The target is the RNA-binding domain of transcription termination factor Rho from Borreliella burgdorferi: DVLFTGVLDVLSDGYGFLRTASNSYLSGGNDVYVSPSQIRLFNLRTGDILYGQIRSPRDGERFFAMVKIKSINDQD

The starting binder is a 120-residue nanobody: QLQLVESGGGLVQPGGSLRLSCAASGFTFSSYFMAWVRQPHGKGLEYIATISEDGSSIYYSDSVKGRFTISRDNAKNTLYLQMNSLKPEDTAMYYCARLDFDDDGQTLYKGQGTQVTVSS

A model of the two together, with the target as the first chain:
């Protein structure tokens, strides 16, 4: 399992990215993609701190992706 | 109907510079992340630079960071790549690409490409 903690930035099209302190909120390095379904299912918002499992990019993809959210703002 | 037309490639000496352009049509350019990807002969595709819809987020591969600059002009539906300090290992076909994000993941739509050859 590859685990990651980051701060969610939800974009206007309904998907988002997790950012860390080493990846400035002003511009990104290797941020983690969060799908629209995950955002809707867990009612996620910009500023939420997510902890969970991530995967590396598949063929043709650019970003790591959130696979399973384990906690939101240190809860559940 | 989506069209991405790259230009600006060519032969350049090591240490030289090139500026690539990509004219986009057939979609709302300002609504999509855009990227430059490259493919050296006989090798796989490599993302080298990615830029968000309004340009507020920019991502570079380690291989080009500090040497290449991606930019976009949403009024002209044009994506750019400024390439400085070119090395022989930068030799590749360079593609302009649109990135789609959805529940199935990330989908790449690329153009026909422009060749960049860095050689003495």
């Amino acid at each position: 399992d590859v685990l990651f903690t980051g701060v969610l930035d939800v974009l206007s099209d309904g998907y988002g990215f997790l950012r860390t302190a080493s990846n400035s909120y002003l511009s990104g390095g290797n941020d983690v993609y969060v799908s629209p379904s995950q955002i809707r299912l867990f009612n996620l918002r910009t500023g939420d701190i997510l902890y969970g499992q991530i995967r590396s990019p598949r063929d043709g993809e650019r970003f790591f992706a959130m696979v399973k959210i384990k906690s939101i703002n240190d809860q559940d | 109907q989506l069209q991405l037309v790259e230009s600006g490639g060519g032969l350049v000496q090591p240490g030289g510079s090139l500026r690539l352009s990509c004219a986009a049509s057939g979609f709302t350019f300002s609504s999509y992340f855009m990227a430059w990807v490259r493919q050296p002969h006989g090798k796989g595709l490599e993302y080298i630079a990615t830029i968000s819809e309004d340009g507020s987020s920019i991502y570079y591969s380690d291989s080009v960071k500090g040497r290449f600059t991606i930019s976009r002009d949403n009024a002209k539906n044009t994506l750019y790549l400024q390439m400085n300090s070119l090395k022989p290992e930068d030799t590749a076909m360079y593609y302009c690409a649109r990135l789609d994000f959805d529940d199935d993941g990330q989908t790449l739509y690329k153009g026909q490409g422009t060749q960049v050859t860095v050689s003495s």

The site centres on target strands carrying Leu11, Tyr15, Phe17 and Tyr33, together with a loop running from Gly60 through Phe63. Charged target residues, including Asp13, Arg19, Asp31 and Arg40, accompany this largely aromatic surface.

Every structure and binding outcome here comes from a computer prediction, and none has been measured in the lab. Residues are numbered sequentially along each chain, not by an antibody scheme. All substitutions are in the binder, and each design is compared with the current lead, the best so far.

## Positions 57 and 58

Is Ser57→Arg with Ile58→Lys an upgrade? Yes, a predicted upgrade. Ser57 only grazes target Arg19, whereas Arg57 lies against it despite their like charges and forms salt bridges to target Asp9 and Asp31. That extra reach may explain the gain, since Lys58 finds no lasting partner and binder Tyr59 loses its hydrogen bond to Arg19. This design becomes the current lead.

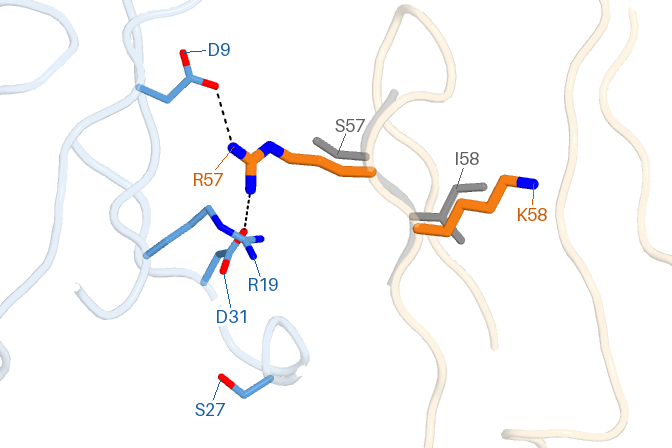
Ser57→Arg and Ile58→Lys, with old side chains in gray, new ones in orange, and target Asp9, Arg19, Ser27 and Asp31 in blue. Throughout, dashed lines are the polar contacts of just the one model drawn; some don't hold up in repeat predictions, and the text doesn't count them.

## Positions 33 and 53

After Phe33→Trp and Glu53→His, does binding go down? No, it is predicted to stay about level. Trp33 keeps the packing against target Leu11, Phe17 and Phe63, and hydrogen-bonds to Tyr15 instead of resting on it. His53 gives up glutamate's bond to Tyr15 but removes a negative charge beside target Asp13. These trades may cancel, and the current lead stays.

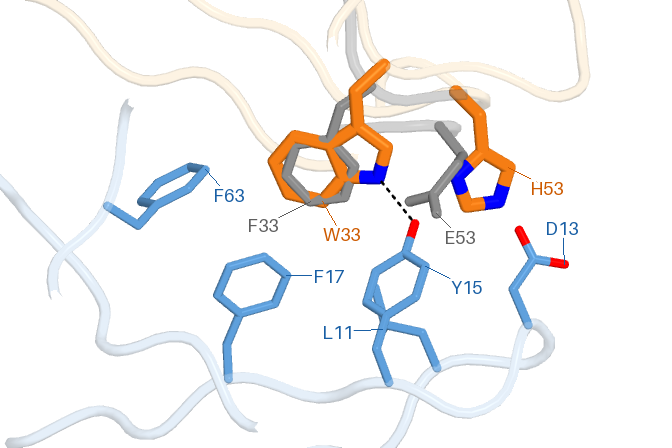
Phe33→Trp and Glu53→His, with target Leu11, Asp13, Tyr15, Phe17 and Phe63.

## Positions 59 and 106

Would adopting Tyr59→Phe and Gln106→Val improve the current lead? No, the prediction is a large setback, with no reliable docking. Phenylalanine lacks the hydroxyl that bonds to target Asp31, and valine cannot copy glutamine's side-chain hydrogen bonds to the backbone of target Arg62 and Phe63. Either loss could be responsible.

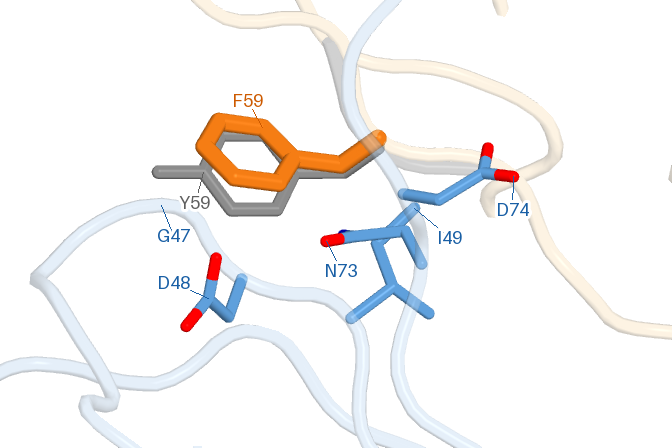
Tyr59→Phe, with the old binder laid onto the new pose and target Gly47, Asp48 and Ile49 drawn.

## Positions 57 and 103

Is the binder worse after Arg57→Gln and Asp103→His? Yes, it is predicted to bind worse. Gln57 only brushes target Arg19 and Asp31, and both of arginine's salt bridges go. His103 still touches target Ser37, but a hydrogen bond replaces the salt bridge to Arg40. Losing charge pairs in two places plausibly costs binding, though their shares cannot be separated.

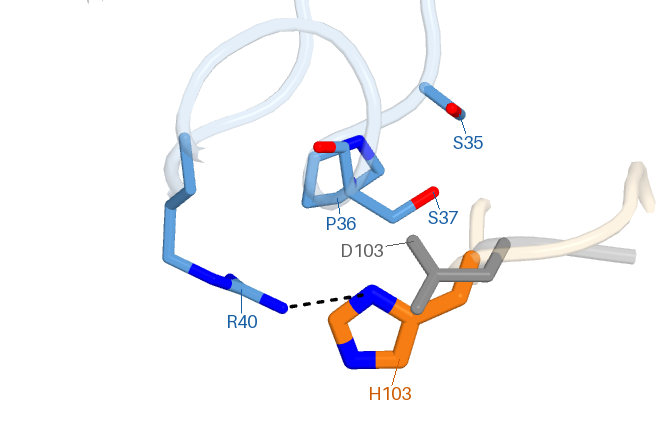
Asp103→His, with target Ser35, Pro36, Ser37 and Arg40.

## Positions 59, 101 and 106

Are Tyr59→Asn, Phe101→Leu and Gln106→His worth making? Probably not: predicted binding falls steeply, and the nanobody's placement becomes uncertain. All three original residues lean on target Phe63, and Phe101 also meets target Tyr15, Phe17 and Tyr33. Removing two rings while altering the glutamine probably takes too much from this aromatic patch.

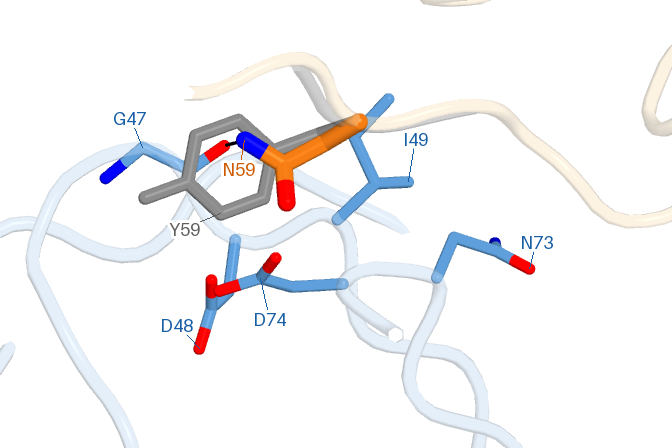
Tyr59→Asn, with the old binder overlaid on the new pose and target Asp48, Ile49 and Asn73 shown.

## Positions 101 and 106

Is Phe101→Thr plus Gln106→Ile an upgrade? No, it is a severe predicted downgrade, leaving no trustworthy complex. Threonine is likely too small and polar to cover the four target rings that Phe101 touches. Isoleucine, meanwhile, has no amide to reproduce Gln106's bonds to the target loop.

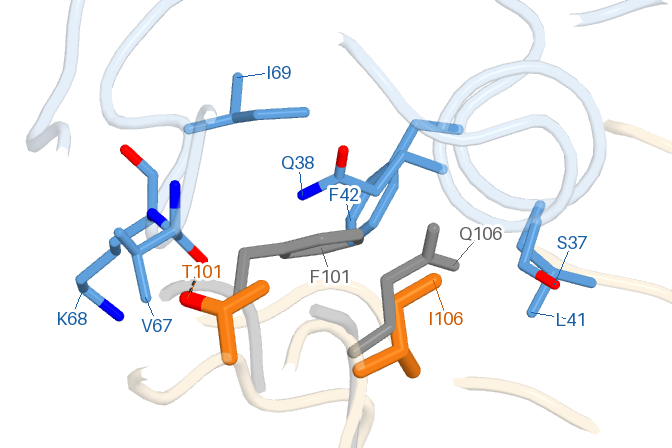
Phe101→Thr and Gln106→Ile, with the old binder laid onto the new pose and target Gln38, Leu41, Phe42 and Val67 drawn.

## Positions 53, 57 and 58

With Glu53→Lys, Arg57→Ser and Lys58→Thr, does binding drop? Yes, computed binding goes down. Lys53 turns the like-charge encounter with target Asp13 into a salt bridge, but loses the hydrogen bond to Tyr15. Ser57 forfeits the bridges to target Asp9 and Asp31, while position 58 still has no stable contact. Binder Phe33 and Thr50 also slip off target Phe63. One new charge pair apparently cannot repay these losses.

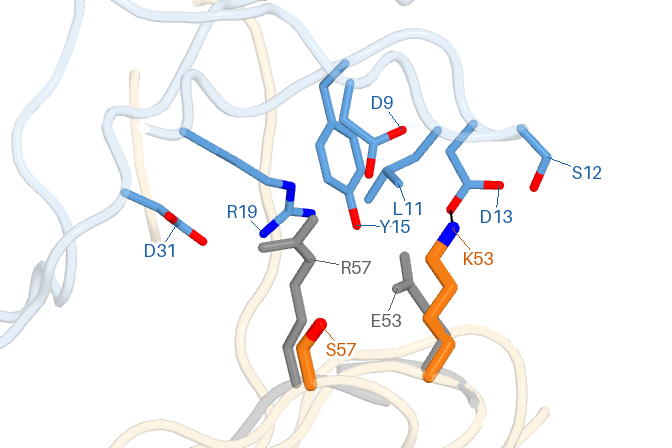
Glu53→Lys and Arg57→Ser, with target Asp9, Asp13, Tyr15, Arg19 and Asp31.

## Positions 53 and 106

Would switching to Glu53→Val and Gln106→Val improve things? No, it is a major predicted setback, without a dependable binding mode. Valine side chains can replace neither Glu53's hydrogen bond to target Tyr15 nor Gln106's bonds to the target backbone. The His53 design loses the Tyr15 bond at no clear cost, which makes position 106 the likelier cause.

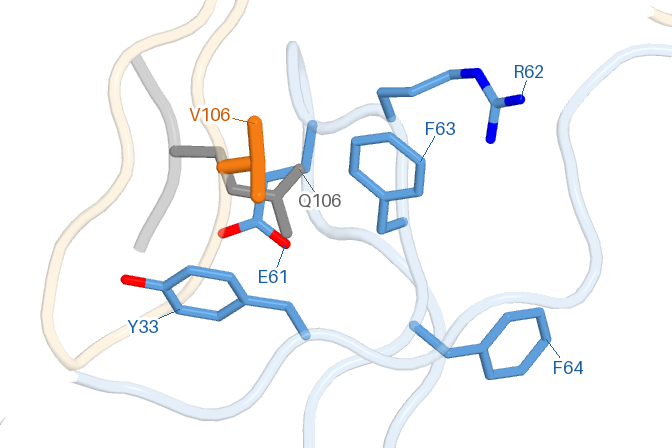
Gln106→Val, with target Tyr33, Glu61, Arg62, Phe63 and Phe64.

## Positions 57 and 101

Do Arg57→Lys and Phe101→Leu make a worse binder? Yes, a far worse one in the prediction, with no convincing fit. Lysine retains the charge that Arg57 offers target Asp9 and Asp31, and even serine there allows docking in the starting design. Suspicion therefore falls on Leu101, which is hydrophobic but lacks the broad, flat ring that phenylalanine sets among the target's aromatics.

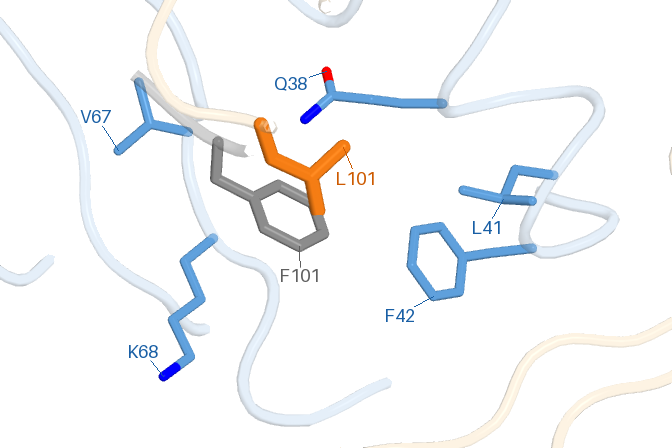
Phe101→Leu, with the old binder overlaid on the new pose and target Gln38, Leu41, Phe42 and Val67 shown.

## Positions 31, 101 and 102

Is it worth combining Ser31→Lys, Phe101→Trp and Asp102→Trp? Probably not: binding is expected to fall sharply, and no credible complex emerges. In the current lead, Ser31 skims target Asp13, Phe101 sits in the aromatic patch, and Asp102's backbone bonds to target Tyr33. Two adjacent tryptophans may overcrowd that patch, although no single substitution can be blamed.

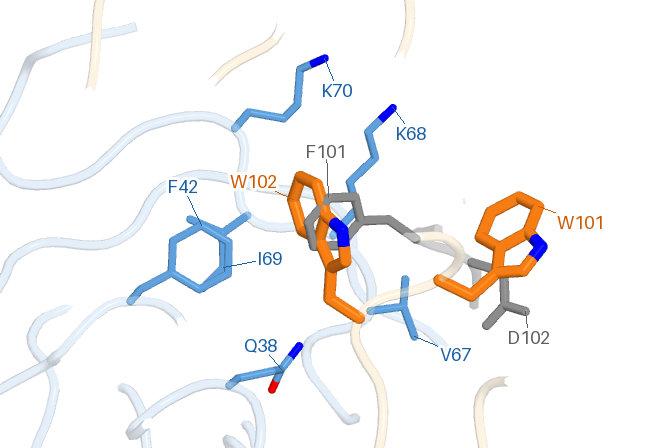
Phe101→Trp and Asp102→Trp, with the old binder laid onto the new pose and target Gln38, Phe42, Val67 and Lys68 drawn.

## Positions 52, 53 and 108

Do Ser52→Asp, Glu53→Gln and Leu108→Phe add up to an upgrade? Yes, predicted binding improves. Gln53 keeps the hydrogen bond to target Tyr15 without placing a negative charge beside Asp13. Phe108 rests on target Gly60, which leucine hardly reaches, and position 52 has no steady partner before or after.

Reduced repulsion and added packing could both contribute. Binder Tyr59 also regains its bond to target Arg19, while binder Arg57 loses both salt bridges, so those appear dispensable here. All three substitutions join the current lead.

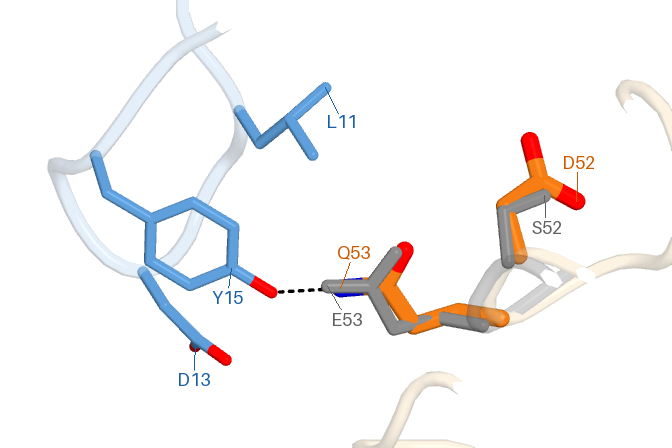
Ser52→Asp and Glu53→Gln, with target Leu11, Asp13 and Tyr15.

## Positions 101 and 106 revisited

After Phe101→Asn and Gln106→Lys, does binding decline? Yes, predicted binding plunges, and the docking becomes unreliable. Asparagine puts a small polar group where a ring meets the target's aromatics. Lysine is long but, unlike glutamine, cannot both donate and accept side-chain hydrogen bonds, so it probably suits the backbone of target Arg62 and Phe63 poorly.

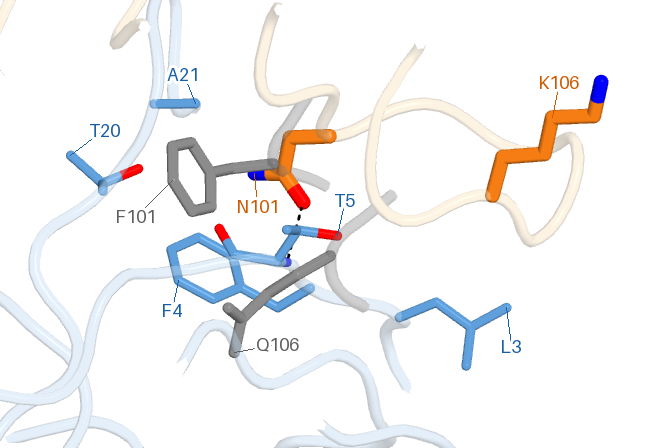
Phe101→Asn and Gln106→Lys, with the old binder overlaid on the new pose and target Leu3, Phe4, Thr5 and Thr20 shown.

## Positions 102 and 103

Would Asp102→Phe with Asp103→Leu improve on the current lead? No, it is a modelled setback. Phe102 only grazes target Tyr33, losing the backbone hydrogen bond there. Leu103 bonds through its own backbone to target Tyr33 and Ser35, but gives up aspartate's bonds to Ser37 and its salt bridge to Arg40. This polar stretch of target helix seems to prefer an acidic partner.

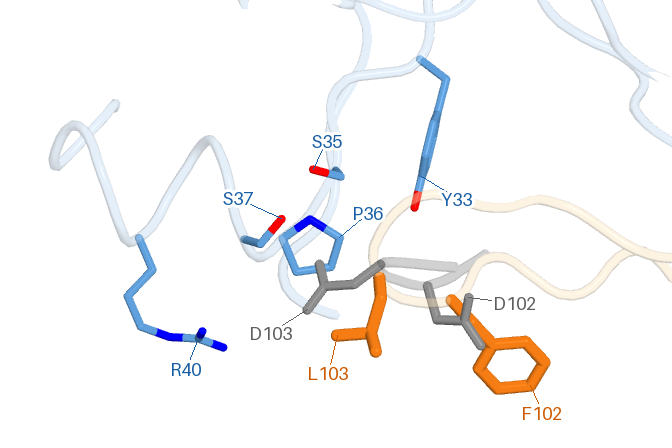
Asp102→Phe and Asp103→Leu, with target Tyr33, Ser35, Ser37 and Arg40.

## Positions 57, 58 and 108

Is the binder worse with Arg57→Ser, Lys58→Thr and Phe108→Lys? Yes, it is predicted to bind far worse and cannot be placed with confidence. The design removes the arginine lying against target Arg19 and the ring covering Gly60. Ser57 and Thr58 allow docking in an earlier design, which points toward Lys108, though the surrounding sequence now differs too.

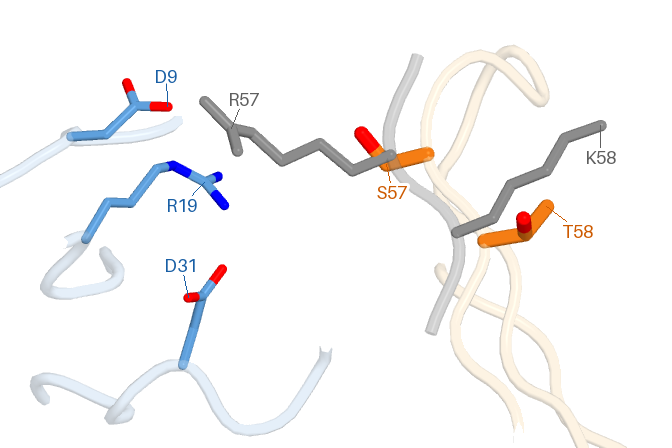
Arg57→Ser and Lys58→Thr, with target Asp9, Arg19 and Asp31.

## Positions 100 and 107

Are Asp100→Thr and Thr107→Ser worthwhile? Probably, yes: a gain in binding is predicted. Neither position holds a lasting contact with the target before or after, so the contacts do not explain it. They neighbour binder Phe101 and Gln106 and might influence that loop's shape, but this is conjecture. Both enter the current lead.

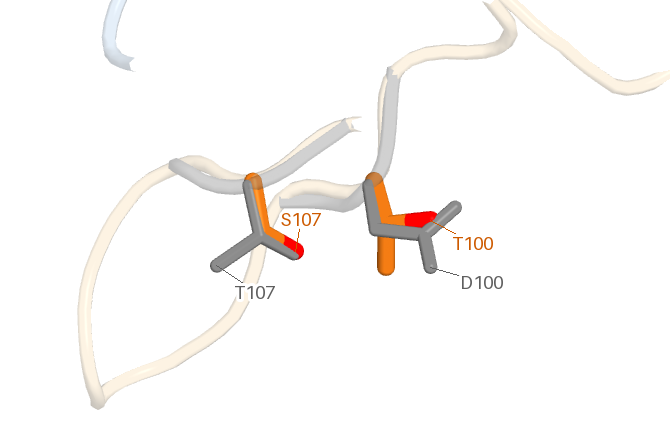
Asp100→Thr and Thr107→Ser, with no target residue near enough to draw.

## Positions 52 and 102

Is Asp52→Asn with Asp102→Ser an upgrade? No, the prediction is more of a sidegrade. Position 52 still lacks a stable partner, and Ser102 keeps the backbone hydrogen bond to target Tyr33, which suggests that the acidic side chain is unnecessary there. The current lead is unchanged.

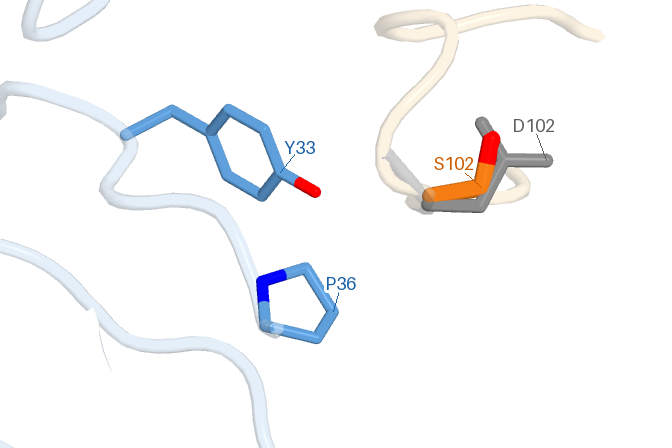
Asp102→Ser, with target Tyr33 and Pro36.

## What this target wants

The best design carries Ser52→Asp, Glu53→Gln, Ser57→Arg, Ile58→Lys, Asp100→Thr, Thr107→Ser and Leu108→Phe. Its predicted binding is far better than the starting design's, and its interface is confidently modelled.

Its sequence is: QLQLVESGGGLVQPGGSLRLSCAASGFTFSSYFMAWVRQPHGKGLEYIATIDQDGSRKYYSDSVKGRFTISRDNAKNTLYLQMNSLKPEDTAMYYCARLTFDDDGQSFYKGQGTQVTVSS

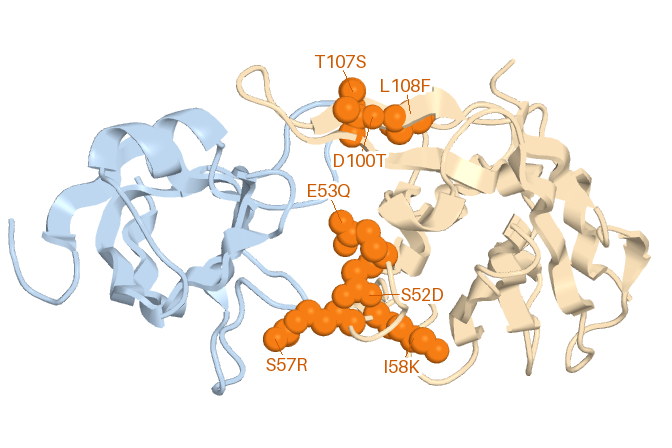
The whole final complex, with the target pale blue, the binder pale orange, and side chains that differ from the start as orange spheres.

The predictions favor a binder built around Phe101, whose ring meets four target aromatics, and Gln106, whose amide bonds to the backbone of target Arg62 and Phe63. Every design replacing either fares far worse, although neither is ever changed alone. Binder Phe33, Tyr47 and Tyr59 extend the aromatic packing, with both tyrosines adding hydrogen bonds. Tryptophan appears acceptable at 33.

Around that core, the predictions favor an acid at binder position 103 for target Ser37 and Arg40, a neutral amide at 53 for Tyr15, arginine at 57 against Arg19, and phenylalanine at 108 over Gly60. Binder position 102 works through its backbone and accepts serine, while Thr100 and Ser107 help as a pair without steady target contact.

Because these preferences come from combined substitutions, each remains an inference. Together they argue against resizing the binder's ring at 101, removing the amide at 106, making 102 and 103 both hydrophobic, or putting lysine at 108.